Client: The target is a DUF5063 domain-containing protein from Bacteroidota: MQEEGTPVHNYVYSSALVEFVRAANAFCAFLEQLKDTEGRTFIVDSVKHLSTVYASIINTGETEPVLESPSEPAVTEQEWSELFQRIAMILGPYNDILRMVDEGEFDRSELVNHTISEDLADIYQELRDFTTIYSRGMEELMNDAAWELKEHFAEHWGAKLLRALQALHLLYVRGIDPGEKE

My starting minibinder is: SKNITGATEAELREQAALLEELPELDRQLQEAKARRGEDPEYYDARIAQVRGEMAVAKAKILALVFKN

This is the structural model for those sequences.
Amino acid sequence: MQEEGTPVHNYVYSSALVEFVRAANAFCAFLEQLKDTEGRTFIVDSVKHLSTVYASIINTGETEPVLESPSEPAVTEQEWSELFQRIAMILGPYNDILRMVDEGEFDRSELVNHTISEDLADIYQELRDFTTIYSRGMEELMNDAAWELKEHFAEHWGAKLLRALQALHLLYVRGIDPGEKE
Amino acid sequence: SKNITGATEAELREQAALLEELPELDRQLQEAKARRGEDPEYYDARIAQVRGEMAVAKAKILALVFKN
Repeated sequence: MQEEGTPVHNYVYSSALVEFVRAANAFCAFLEQLKDTEGRTFIVDSVKHLSTVYASIINTGETEPVLESPSEPAVTEQEWSELFQRIAMILGPYNDILRMVDEGEFDRSELVNHTISEDLADIYQELRDFTTIYSRGMEELMNDAAWELKEHFAEHWGAKLLRALQALHLLYVRGIDPGEKE
Repeated sequence: SKNITGATEAELREQAALLEELPELDRQLQEAKARRGEDPEYYDARIAQVRGEMAVAKAKILALVFKN
């Protein structure tokens, strides 16, 4: 099905998509390497990574799936849970996202508890599943994985990214260092 | 020197050059395919050469993107 010069080939090697893949892989690698990361460094680098991922995916074009098969997952439940726990440990009490209640939009009885660790682990799963497929160089699979990722961006992980970014932004501007003692 | 994605300016320039190379290689491939009937042995060899060059360029792009 895939031929040189087809819409699929042009899409998966478009400058915008390649730039997004680089940002997505860098974000995933950053989270995979958090063994001794200082809490303030984690906050600052997370803000930079999330901003870059968000800006770059917005810049990508649209595509249509060509294989009609679901993409294969790569991140296991164990890997998700280990990352979730690692982030939660780094952030400690600052892991809870306190939602700012807009008096015109939300009733306090409808507040939903969220954590930065859950949002980041969910985003990680989406991006690592995608980048794993993309890295294999099979263009129809790369195309369909990108299509699925962008559908999921619209459905959920775009909003998760903005929520985590807002919480991390507040920690950043307040000079919070989760590992700092009094 | 490196941005948050881990790429140096030199690496980003190399990536851009490779991404510009692919459309030109594709044009050469389509020309060889269209002219195959004129000399099948010559243009079959040309097609294989251009496909090899495209494969190398794609491999370099993936290596740059996933080097972290």

Consultant: All structures and binding effects here are a model's predictions, with no measurement behind them.

Client: What does I4A do to the binder?

Consultant: Computed binding goes down. From a binder loop, I4 rests against target K48, H49 and T52, while alanine only grazes that area. The patch probably needs a longer nonpolar side chain.

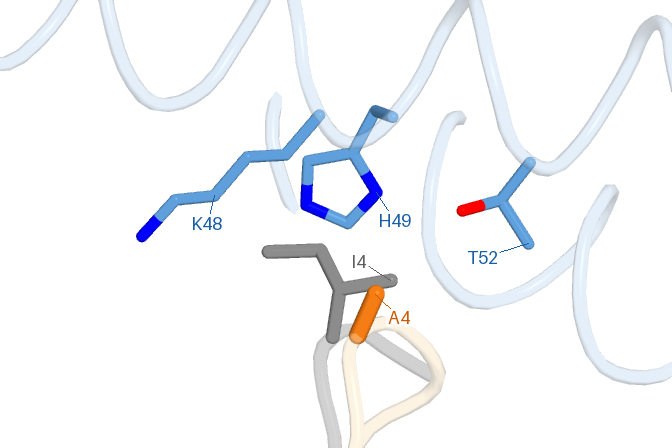
I4A near target K48, H49 and T52, with the old side chain gray, the new one orange and target residues blue, as in all close-ups. Throughout, dashed lines are the polar contacts of just the one model drawn; the text goes by what most predictions agree on, which may be fewer bonds.

Client: And L19F/M54R/L62I/N68T?

Consultant: The modelled interface deteriorates sharply. In the binder's first helix, F19 loses leucine's contact with target Y13. In the second, I62 trades target Y134 for S135, and R54 gains a salt bridge to target E4. The lost tyrosine contacts may outweigh that bridge, but no substitution is isolated.

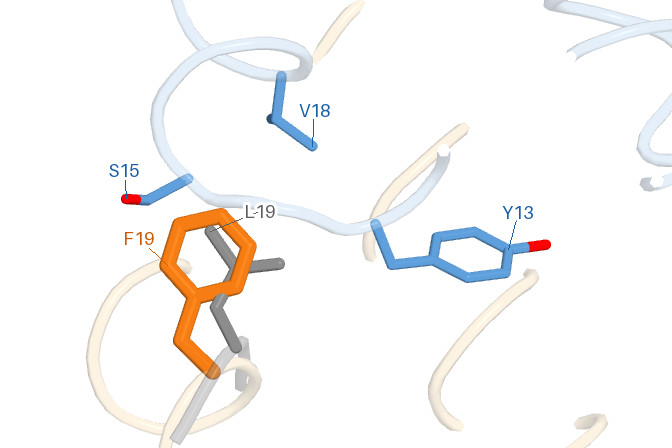
L19F beside target Y13, S15 and V18.

Client: What about F66L?

Consultant: It ranks about level, so the starting design remains the current lead. Late in the second helix, F66 lies against target V21, N25, T131, Y134 and S135. Leucine gives up T131 and Y134 but keeps the rest, suggesting that a smaller hydrophobic group suffices.

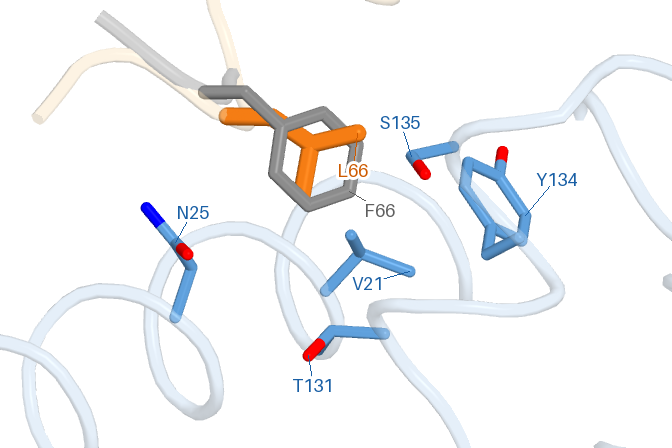
F66L with target V21, N25, T131, Y134 and S135.

Client: And F66Q?

Consultant: This step ranks lower. Of that target patch, glutamine retains only S135. Since leucine is tolerated, polarity is a likelier cause than loss of the ring.

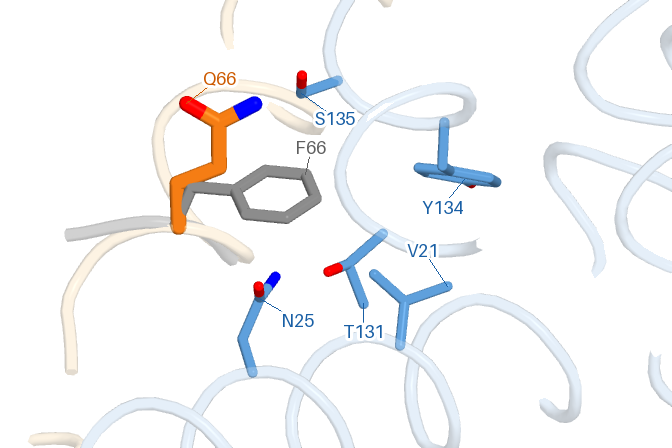
F66Q with target V21, N25, T131, Y134 and S135.

Client: How does D26F fare?

Consultant: Computed binding goes up, and this becomes the current lead. In the first helix, D26 hydrogen-bonds to the backbone of target G5. Phenylalanine instead spreads across target G5, H9 and N10, and binder M54 also reaches H9. Covering that surface seems worth more than the hydrogen bond.

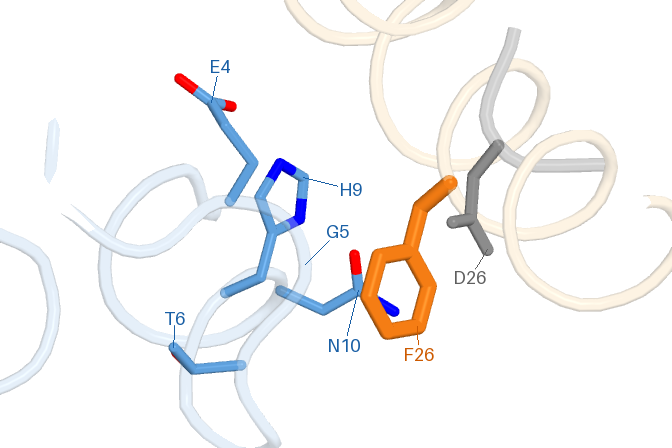
D26F among target E4, G5, T6, H9 and N10.

Client: What happens with I4M/L19I/V65G/F66L?

Consultant: It ranks far lower, and the model cannot place the binder reliably, so there are no new contacts to interpret. Glycine removes the side chain that meets target V21 and R22 and may loosen the helix, but the blame cannot be assigned.

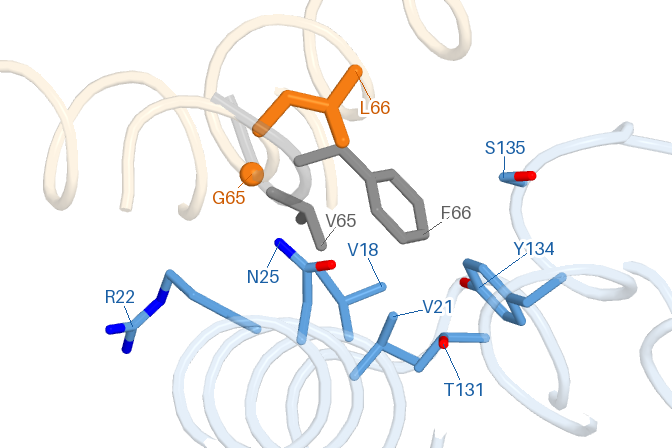
F66L and V65G laid onto the earlier pose, near target V18, V21, R22, N25, T131, Y134 and S135.

Client: And L22G?

Consultant: Computed binding goes down steeply. Binder L22, in the first helix, leans on target Y13, whereas glycine makes no lasting contact. Binder F26 and M54 also leave target H9, so leucine may support its neighbours in this design.

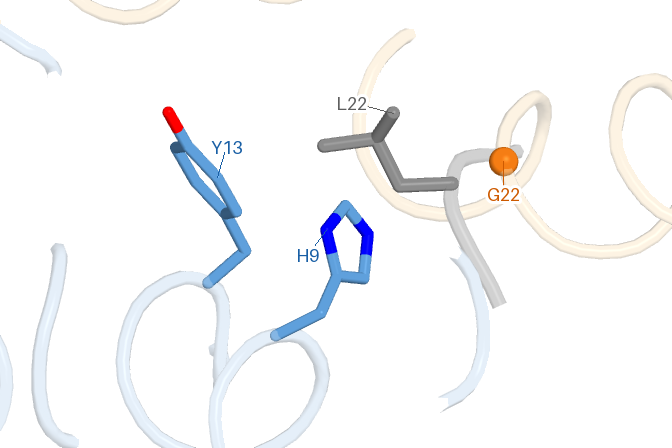
L22G near target H9 and Y13.

Client: What about P23Q next door?

Consultant: The modelled interface deteriorates. Proline merely brushes target N10, while glutamine presses against H9 and N10. The binder shifts, and its I4 leaves target K48 and H49, so a longer side chain here may cost contacts elsewhere.

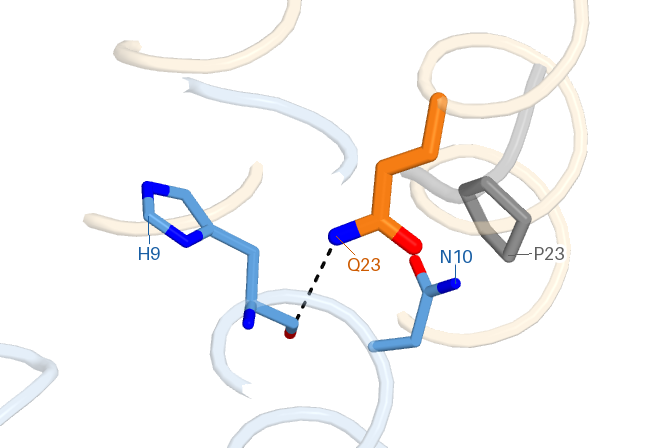
P23Q beside target H9 and N10.

Client: How about S1D/I4V/V65T/F66L?

Consultant: The design ranks much lower. The binder moves, with V4 off target K48 and H49, T65 off R22 and L66 off V21. Its first residue stays uninvolved. Weaker nonpolar contact at several sites is a plausible cause, though their shares are unknown.

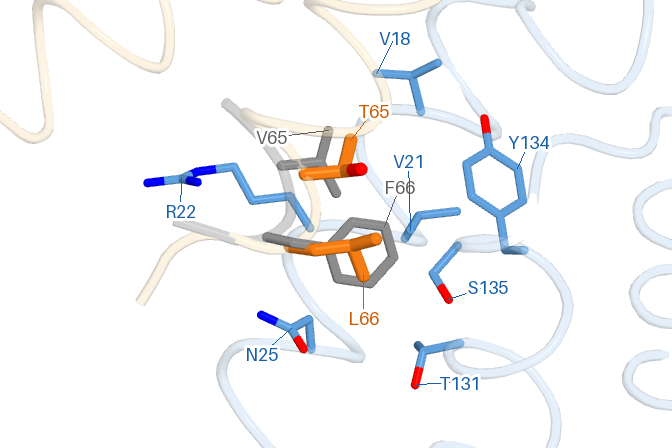
F66L and V65T with target V18, V21, R22, N25, T131, Y134 and S135.

Client: And L12K/L19A/Q30H/R51S?

Consultant: There is a large drop in computed binding. Binder K12 brings positive charge close to target R22, A19 no longer reaches target V18, and H30 and S51 lose faint contacts. Repulsion and lost hydrophobic contact could both contribute.

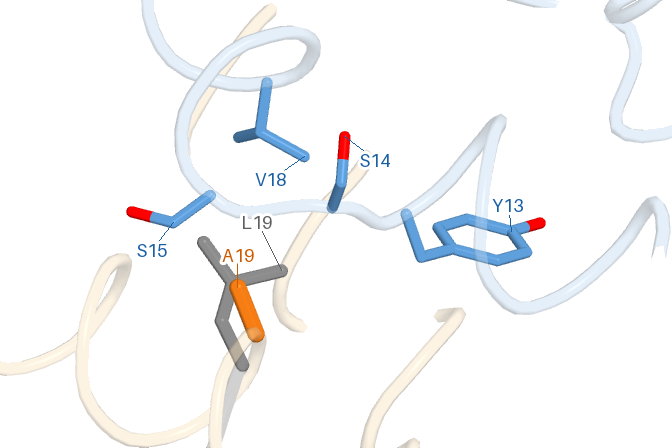
L19A near target Y13, S14, S15 and V18.

Client: What comes of I4L/F26Y/R51Y/F66Y?

Consultant: The modelled interface deteriorates badly. Binder L4 keeps target K48 and H49, and Y66 adds hydrogen bonds to the backbone of target T131 and S135. Binder Y26 holds only H9, and Y51 makes no stable contact. These changes do not readily explain so large a fall.

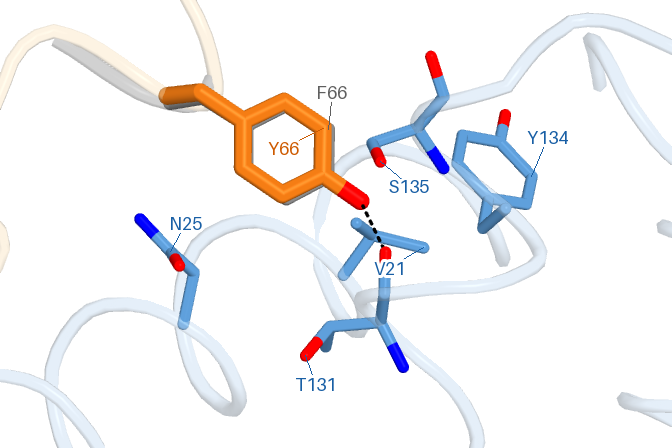
F66Y with target V21, N25, T131, Y134 and S135.

Client: And L22K?

Consultant: It ranks far below the current lead. Lysine keeps target Y13 and hydrogen-bonds to H9, yet binder F26 and M54 lose H9, as they do with L22G. Disturbing that arrangement may be the shared cost.

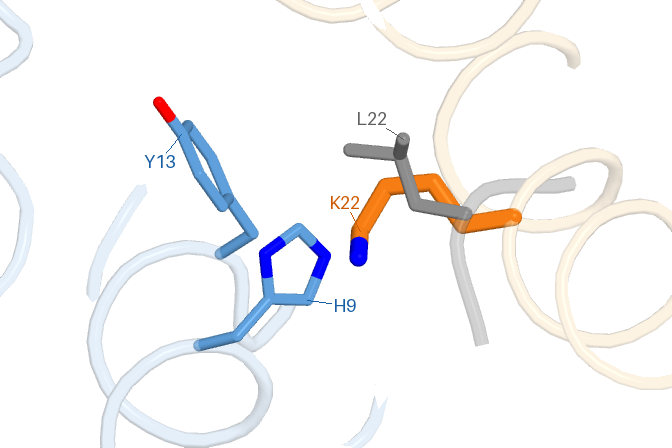
L22K beside target H9 and Y13.

Client: What does N3D/L22G/P23A/E53Q do?

Consultant: The modelled interface improves, and this whole set enters the current lead. In the binder's opening loop, D3 forms a new salt bridge with target R22. Binder G22 gives up target Y13, A23 skims H9 and N10, and Q53 stays out of contact. Binder F26 and M54 keep H9 this time. L22G alone is harmful, so its companions apparently compensate, perhaps through the salt bridge or by replacing proline in the helix. None can be credited separately.

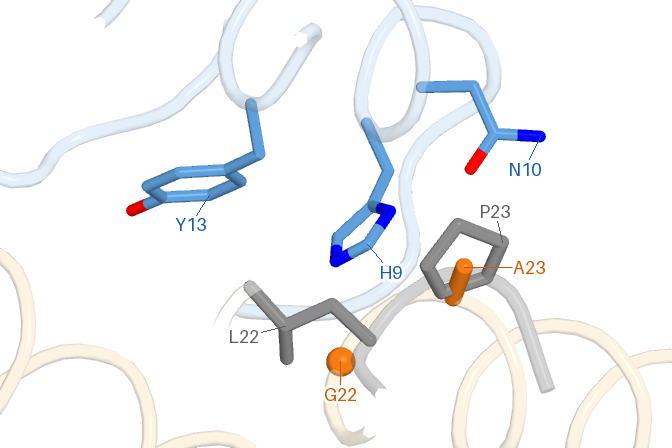
L22G and P23A near target H9, N10 and Y13.

Client: And F26Y?

Consultant: Computed binding is essentially unchanged, so phenylalanine stays. Tyrosine covers the same target G5, H9 and N10, suggesting that the ring matters and the hydroxyl adds little.

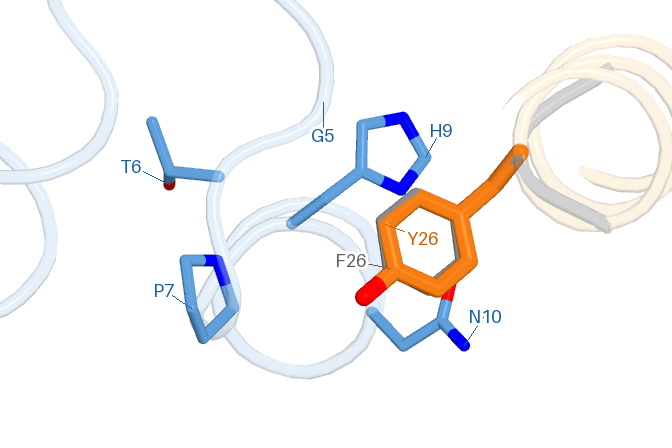
F26Y among target G5, T6, P7, H9 and N10.

Client: What about F26L?

Consultant: This ranks far lower. Leucine exchanges target G5, H9 and N10 for E4, and the binder shifts, pulling its I4 from target K48 and H49. Hydrophobicity alone seems insufficient here, where a flat ring may steady the whole pose.

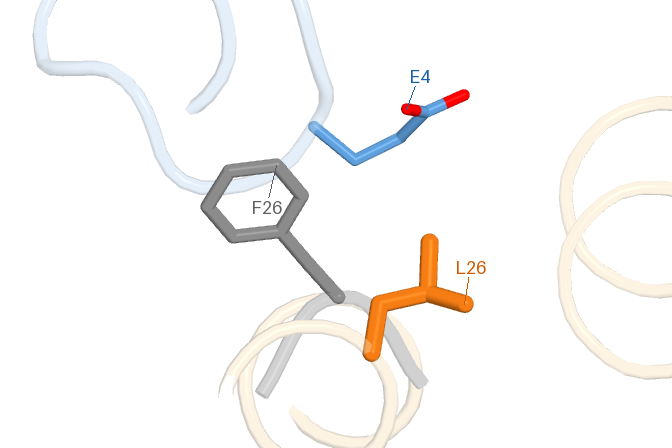
F26L near target E4, with the old binder laid onto the new pose.

Client: Which design is best overall?

Consultant: The one carrying N3D/L22G/P23A/D26F/E53Q, which ranks far higher than the start and has a confidently predicted interface: SKDITGATEAELREQAALLEEGAELFRQLQEAKARRGEDPEYYDARIAQVRGQMAVAKAKILALVFKN

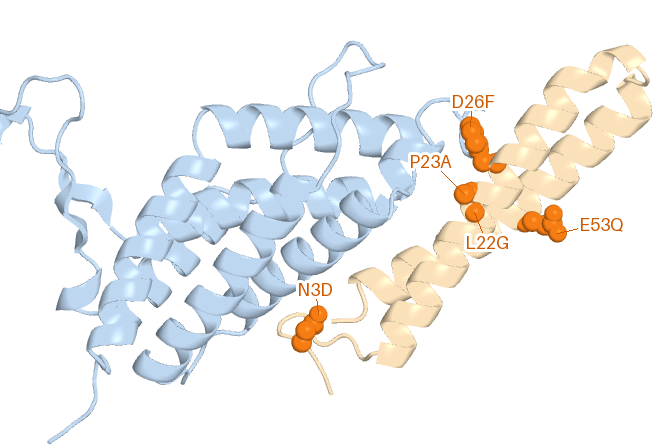
The final complex, target pale blue and binder pale orange, with side chains that differ from the start as orange spheres.

Client: So what does this target want?

Consultant: The predictions favor an aromatic ring at binder position 26, over target G5, H9 and N10, and isoleucine over alanine at 4, against target K48, H49 and T52. Position 66 suits phenylalanine or leucine, by target V21 and N25. Binder L19 and V65 supply nonpolar contact around target V18 and V21, and an acid at 3 complements target R22, though these are only varied in groups.

Avoid leucine or aspartate at 26, glutamine at 23 or 66, and probably positive charge near target R22. Position 22 depends on context: lysine or glycine alone lowers computed binding, and glycine succeeds only alongside N3D/P23A/E53Q.